Student: The target is a peptidylprolyl isomerase from a flowering plant. Its site mixes aromatic and aliphatic side chains with loops that offer backbone groups and charges. How does a binder cover the greasy parts without stranding polar groups away from water?

The target sequence is: MGFEKEVLRNGNGPKPSAGQKVTVHCTGFGKNGDLNLKFWSTKDPGQQPFSFEIGKGKVIKGWDEGVLGMQLGEVAKLRCTPDYAYGAGGFPAWGIQPNSVLVFEIEVLSIE

The starting minibinder, 72 residues long, is: SWQERGMRLKEMVESGKYDLYDVLEMSEDFLEKVENELDNWDGGDEQERNMYAGLFMFMNKVIDMTRAKIAQ

Predicted structure:
């Protein structure tokens, strides 16, 4: 499995279907190869929840597959292997080195 | 490169040296181009697709930053 999921808070609604618009709060960790370093949080001052079309390759693979398994209202940690994140290329704009494991805390806020 | 353009836009927001409405428009235009690449993805290299997906996520952050500074 290209990711591991740890449920932090159970949801009480449906899971999204591919093609639906999902809105989440998220916090991403793994900057500079350090799982204690945050590179992004929608909860930071001035940030907004993030919306995307799920299951359509519009986000990294760990999100597409991981969030499909999350219920409305669920909070979970997704630990993504590099091939389910940015792989050998990394993502320099966020300080994500090649072959980085990333951790995301994700809360599903709405499904449309 | 596409990532260099995304990083440049973030730098422009952070620097405070540029008209934030201009930077917002540039960032929204760039995000639209990124979304078009993803919408028209033809099943090519998955690493390249992940780069565009990362830019989609990254540019949403930059746009939020820009809008927040405009509202100050």
């Amino acid at each position: 499995m290209g990711f591991e999921k740890e449920v932090l808070r159970n949801g009480n609604g449906p899971k999204p279907s591919a093609g639906q618009k999902v809105t989440v709060h998220c916090t991403g960790f793994g900057k500079n190869g350090d799982l204690n370093l945050k590179f992004w949080s929608t909860k930071d001052p001035g940030q907004q929840p993030f919306s995307f079309e799920i299951g359509k390759g519009k986000v990294i693979k760990g999100w597409d597959e991981g969030v499909l398994g999350m219920q409305l209202g669920e909070v979970a940690k997704l630990r993504c292997t590099p091939d389910y994140a940015y792989g050998a290329g990394g993502f320099p704009a966020w300080g994500i080195q090649p072959n980085s494991v990333l951790v995301f805390e994700i809360e599903v806020l709405s499904i449309e | 490169s596409w990532q260099e353009r995304g990083m440049r836009l973030k730098e422009m927001v952070e620097s405070g040296k540029y008209d934030l409405y201009d930077v917002l428009e540039m960032s929204e235009d760039f995000l639209e181009k990124v979304e078009n690449e993803l919408d028209n993805w033809d099943g090519g290299d998955e690493q390249e697709r992940n780069m565009y997906a990362g830019l989609f996520m990254f540019m949403n952050k930059v746009i939020d930053m820009t809008r927040a500074k405009i509202a100050q």

Tutor: Every structure here is a prediction, and every outcome is computed from those models rather than measured. The starting design, our current lead, meets the site mainly through helix 3, with some help from helices 1 and 2.

Student: What does F56R, in helix 3, do?

Tutor: It ranks lower. The binder's F56 rests against target F50, F52 and V59. Arginine keeps only F50 of these and adds a hydrogen bond to the backbone of target S51. Binder M57 also loses touch with target V59. A charged group is probably a poor cover for this nonpolar patch.

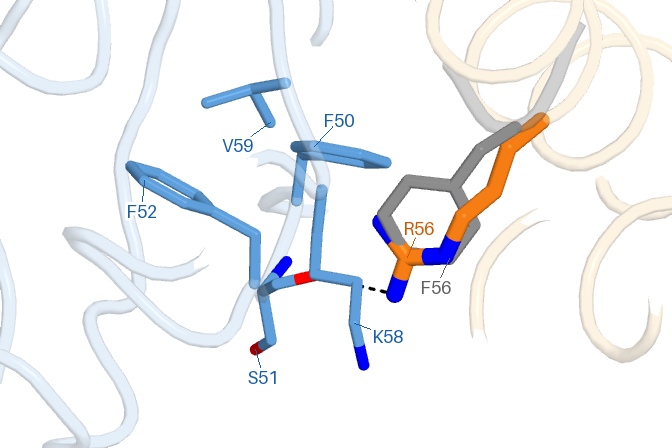
F56R beside target F50, S51, F52, K58 and V59, with the old side chain gray, the new one orange and target residues blue. These views use one predicted model apiece and draw its polar contacts as dashes; the text goes by what most predictions agree on, which may be fewer bonds.

Student: And D39W, in helix 2?

Tutor: That edit is computed to be unfavorable. Binder D39 forms a salt bridge with target K58. Tryptophan lies against the same lysine but has no charge to pair with it, and the added surface apparently does not make up the difference.

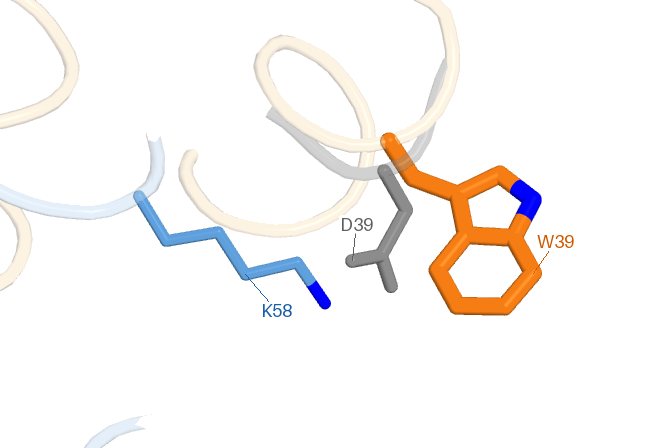
D39W with target K58.

Student: How does F56L compare with the current lead?

Tutor: It ranks about the same, so F56 stays. Leucine holds on to target F50, gives up F52 and V59, and reaches K58. Set beside arginine, this suggests that nonpolar character matters more here than the ring itself.

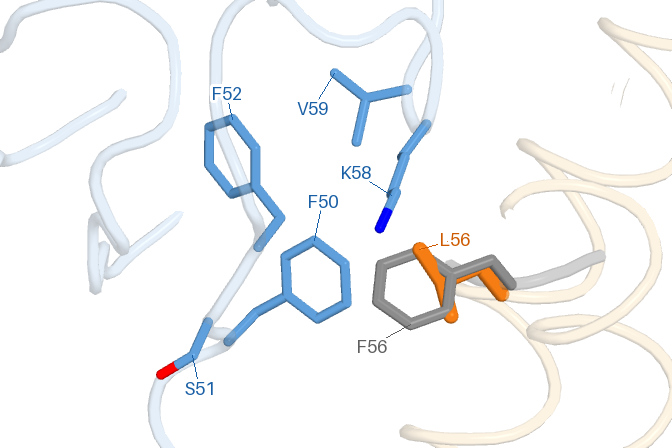
F56L with target F50, S51, F52, K58 and V59.

Student: What about M57W, next door?

Tutor: This mutant ranks lower. Binder M57 sits in a pocket lined by target W40, F50, V59, W63 and W94. Tryptophan touches all of them and extends to I60 and F104, while binder K61 loses its hydrogen bond to the backbone of target F39. More contact need not mean a better fit: a bulky, rigid ring may be harder to accommodate than flexible methionine.

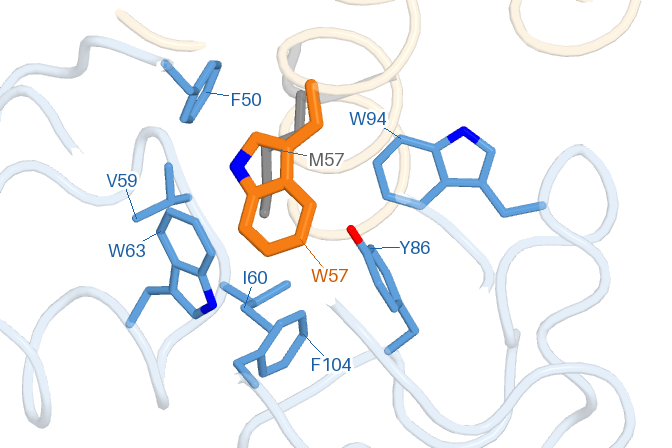
M57W among target F50, V59, I60, W63, W94 and F104.

Student: Does L9I, in helix 1, change anything?

Tutor: It is computed to be neutral and is not kept. Neither leucine nor isoleucine makes lasting contact with the target, so the interface probably sees little of this swap.

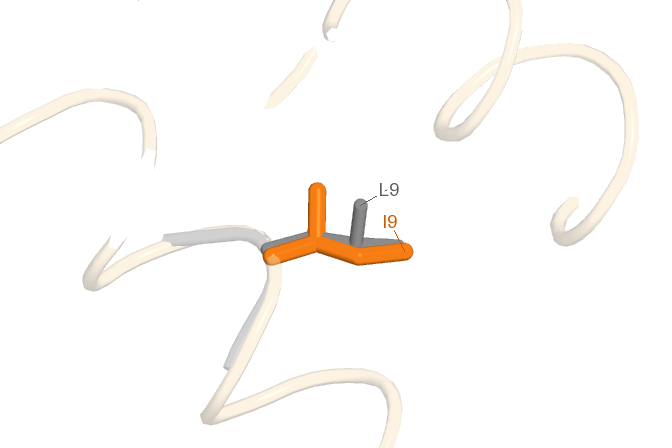
L9I, with no target residue near enough to draw.

Student: How does F58V, in helix 3, fare?

Tutor: It ranks below the current lead. The binder's F58 ring meets target F91, A93 and W94, all in one loop. Valine still touches F91 and W94 but no longer A93, and the hydrogen bond from binder K61 to target F39 goes too. A short, branched side chain seems to cover too little of this loop.

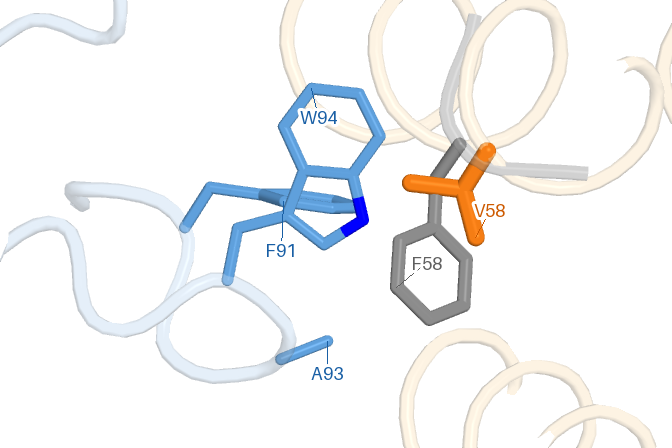
F58V with target F91, A93 and W94.

Student: And N60L, on the same helix?

Tutor: It is computed to be unfavorable. Both asparagine and leucine lean on target F50, but in the mutant, binder F56 and M57 lose target V59. Binder K61 also trades its bond to target F39 for a salt bridge with target D44. Leucine looks like a natural partner for a phenyl ring, yet it may unsettle its neighbors.

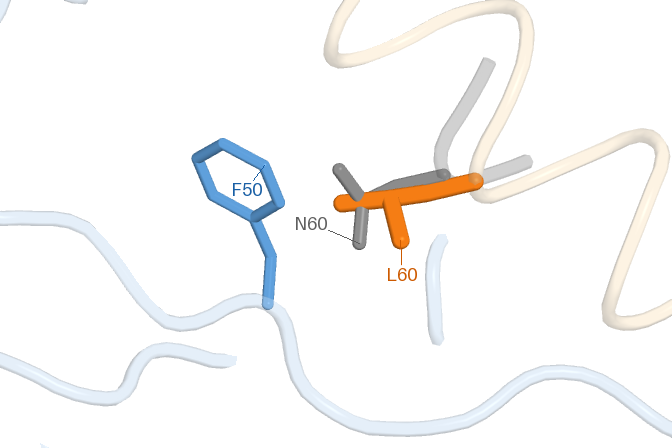
N60L with target F50.

Student: What happens with Q47E, early in the binder's helix 3?

Tutor: The ranking is essentially unchanged, and glutamine stays. It hydrogen bonds to the backbone of target Y86, whereas glutamate bonds to the backbone of target G89. One polar contact appears to stand in for the other.

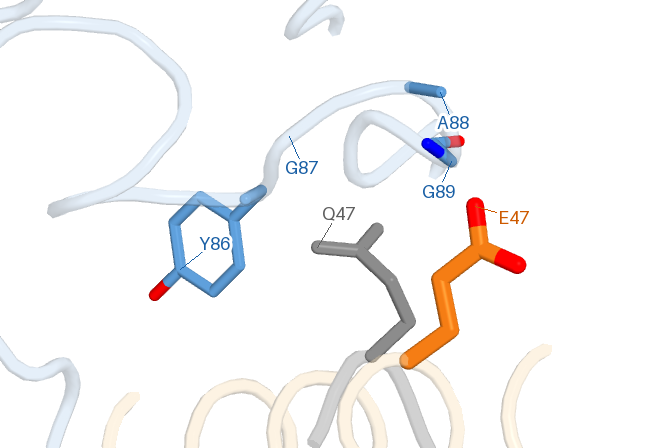
Q47E with target Y86, G87, A88 and G89.

Student: What about G54N, further along that helix?

Tutor: It ranks far lower. Binder G54 only grazes target Y86 and F91, while asparagine presses against both, and binder K61 rearranges its contacts. Having no side chain, glycine probably lets the helix approach these rings closely. Asparagine would wedge a polar amide into that narrow space.

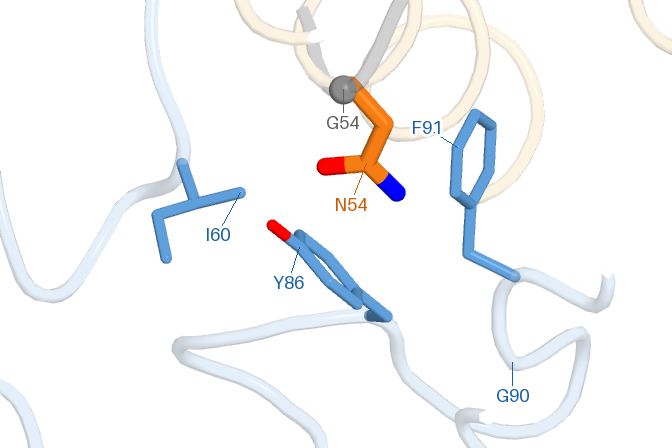
G54N with target I60, Y86, G90 and F91.

Student: And K61I, in the binder's helix 3?

Tutor: That mutant ranks lower. Lysine lies along target W40 and hydrogen bonds to the backbone of target F39. Isoleucine loses that bond, keeps W40 and adds side-chain contact with target Q47 and W94. Meanwhile, binder M57 loses target V59. Branching close to the backbone may make isoleucine an awkward fit beside the pocket.

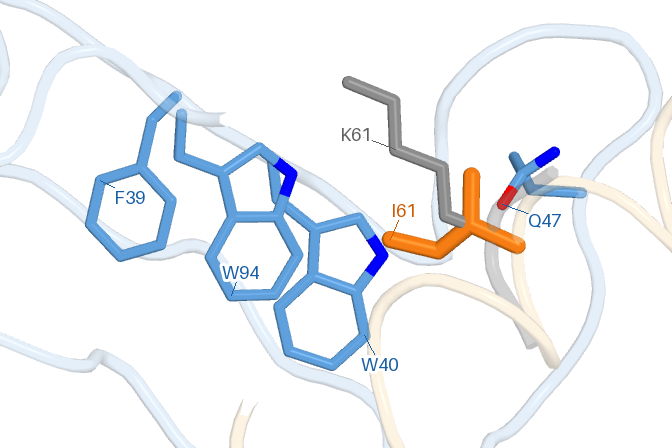
K61I with target F39, W40, Q47 and W94.

Student: How does D64S, a turn further on, come out?

Tutor: About level with the current lead, so it is not carried forward. Binder D64 touches target Q47 and Q48 and hydrogen bonds to the Q48 backbone. Serine retains just the Q47 contact, which suggests that the bond adds little, perhaps because water can replace it.

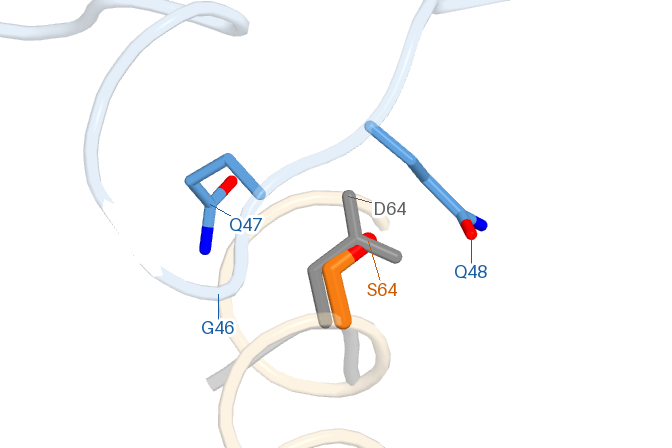
D64S with target G46, Q47 and Q48.

Student: What does F58Y do?

Tutor: It is computed to be favorable, and this mutant becomes the current lead. Tyrosine meets target F91, A93 and W94 just as phenylalanine does, and binder N50 now touches target Y86. Together with valine's result, that points to a preference for an aromatic ring. The contacts do not explain why the hydroxyl helps, since the N50 contact also appears in mutants that rank lower.

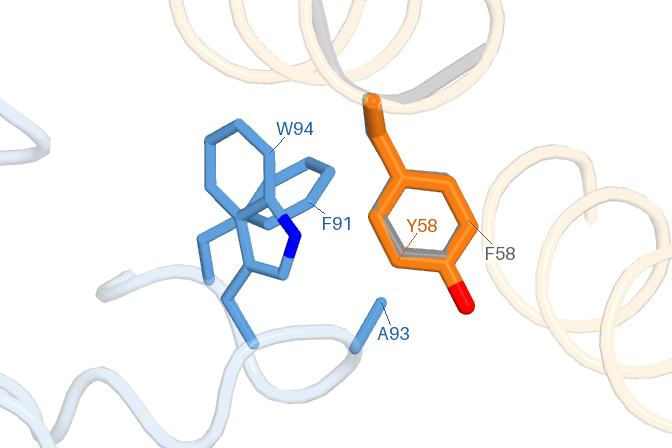
F58Y with target F91, A93 and W94.

Student: With Y58 in place, what about M57H?

Tutor: It is computed to be strongly unfavorable. Histidine keeps target F50, V59 and W63 but loses methionine's contacts with W40 and W94. Binder D39 also ends up near the like charge of target E53. The likely main cost is burying a polar ring, whose nitrogens need hydrogen-bond partners, in a greasy pocket.

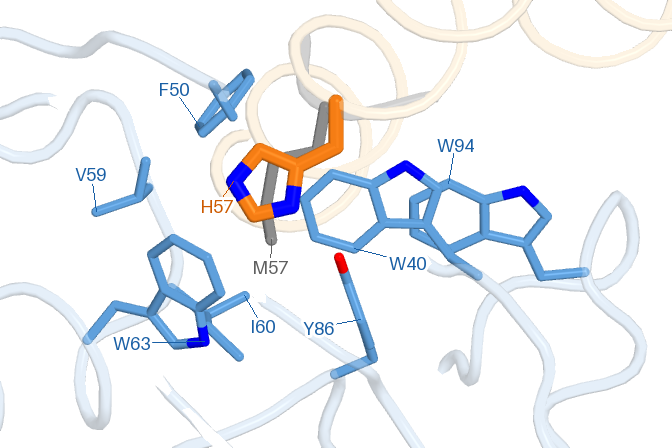
M57H among target W40, F50, V59, W63 and W94.

Student: And K61M?

Tutor: It ranks higher, making F58Y/K61M the current lead. Methionine gives up lysine's bond to target F39 and nestles against target W40, Q47 and W94, while its backbone keeps a hydrogen bond to Q47. Isoleucine has the same partners, so greasiness alone is an unlikely explanation. An uncharged, unbranched chain may settle against the tryptophans more easily, and here binder M57 keeps target V59. The comparison is imperfect, though, because the isoleucine mutant lacks Y58.

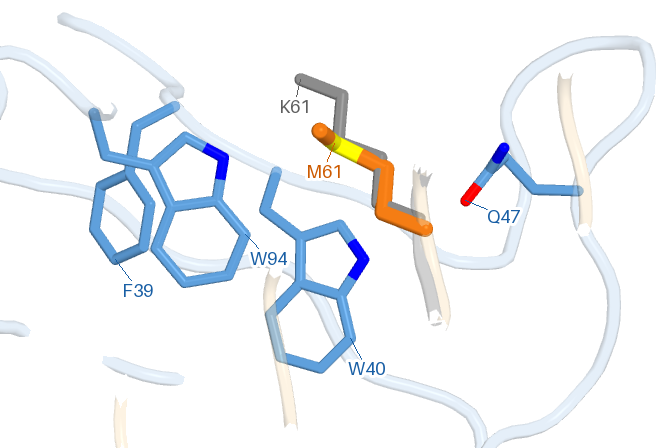
K61M with target F39, W40, Q47 and W94.

Student: How does M57V fare on that background?

Tutor: It ranks about the same, and M57 stays. Valine touches only target W40 and F50, letting go of V59, W63 and W94, while binder F56 picks up target K58. The contacts do not show why this costs so little. Given tryptophan and histidine, staying nonpolar and modest in size may matter more than filling the pocket.

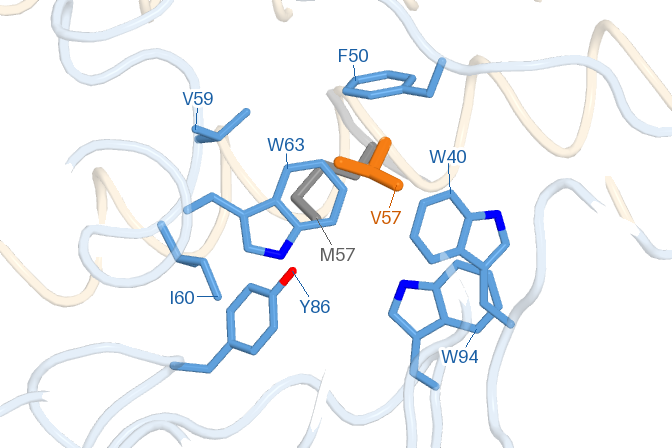
M57V among target W40, F50, V59, W63 and W94.

Student: What about Y21E, in helix 2?

Tutor: It makes no clear difference and is not kept. Neither side chain has a steady partner on the target, which may be why even replacing a ring with a charge is tolerated.

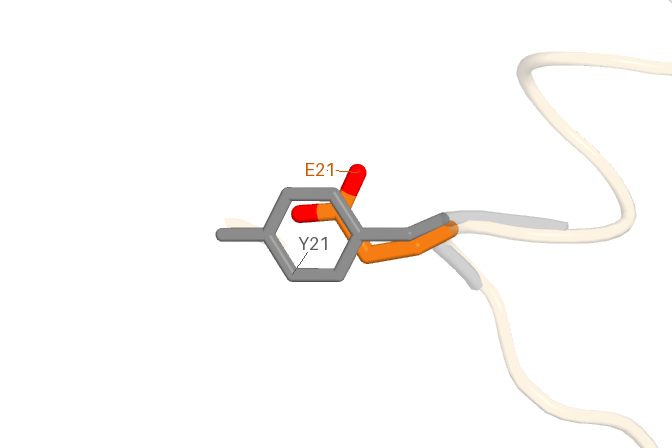
Y21E, with no target residue close enough to show.

Student: And L55P, in helix 3?

Tutor: That mutant ranks far lower. Proline touches target F91, as leucine does, but contacts shift elsewhere. Binder R49 loses its hydrogen bond to the backbone of target G57 and meets target K61 and D64, while binder W41 comes against G57. Proline lacks the amide hydrogen that a helix relies on, so it probably distorts the main binding helix.

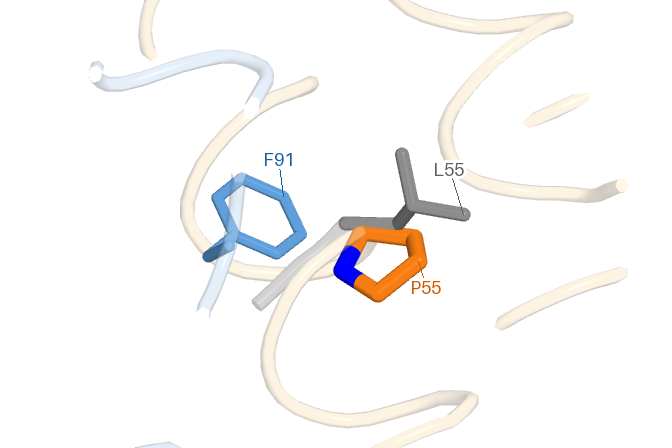
L55P with target F91.

Student: What does F56H do?

Tutor: It is computed to be unfavorable. Histidine stays against target F50 but loses F52 and V59. Leucine loses those too without a clear penalty, so polarity, which histidine shares with arginine, is the more plausible cause.

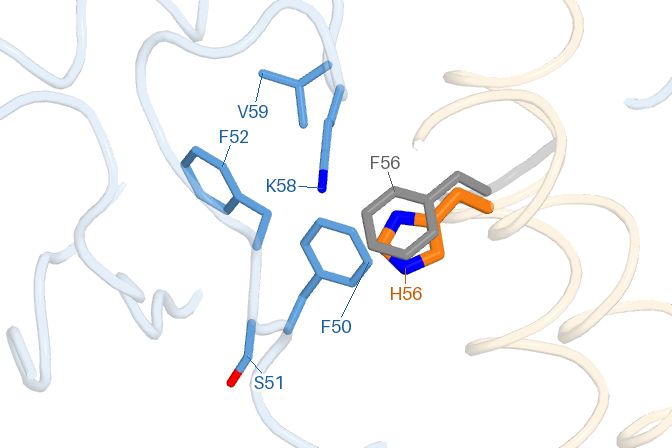
F56H with target F50, S51, F52, K58 and V59.

Student: Which design comes out best overall?

Tutor: F58Y/K61M, which ranks far higher than the start and has a confidently predicted interface.

Its sequence is: SWQERGMRLKEMVESGKYDLYDVLEMSEDFLEKVENELDNWDGGDEQERNMYAGLFMYMNMVIDMTRAKIAQ

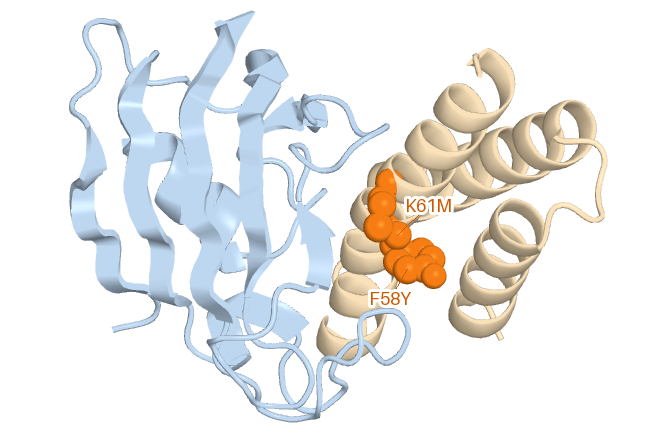
The whole complex, with the target pale blue, the binder pale orange and the F58Y/K61M side chains as orange spheres.

Student: So what does this target want from a binder?

Tutor: The predictions favor an unbroken helix 3 with a nonpolar face shaped to the site. Binder position 56 suits phenylalanine or leucine against target F50. Position 57 suits methionine in the aromatic pocket, with valine tolerated. Position 58 favors an aromatic ring, preferably tyrosine, against target F91, A93 and W94, and position 61 favors methionine beside target W40 and W94. Around that core, they favor keeping the binder's G54 for close approach, N60 next to target F50, and D39 paired with target K58.

They argue against polar or charged side chains at binder position 56, histidine or tryptophan at 57, valine at 58, leucine at 60, isoleucine at 61 and tryptophan at 39. The largest predicted penalties come with a polar ring in the pocket, asparagine in place of G54, and proline within the binding helix.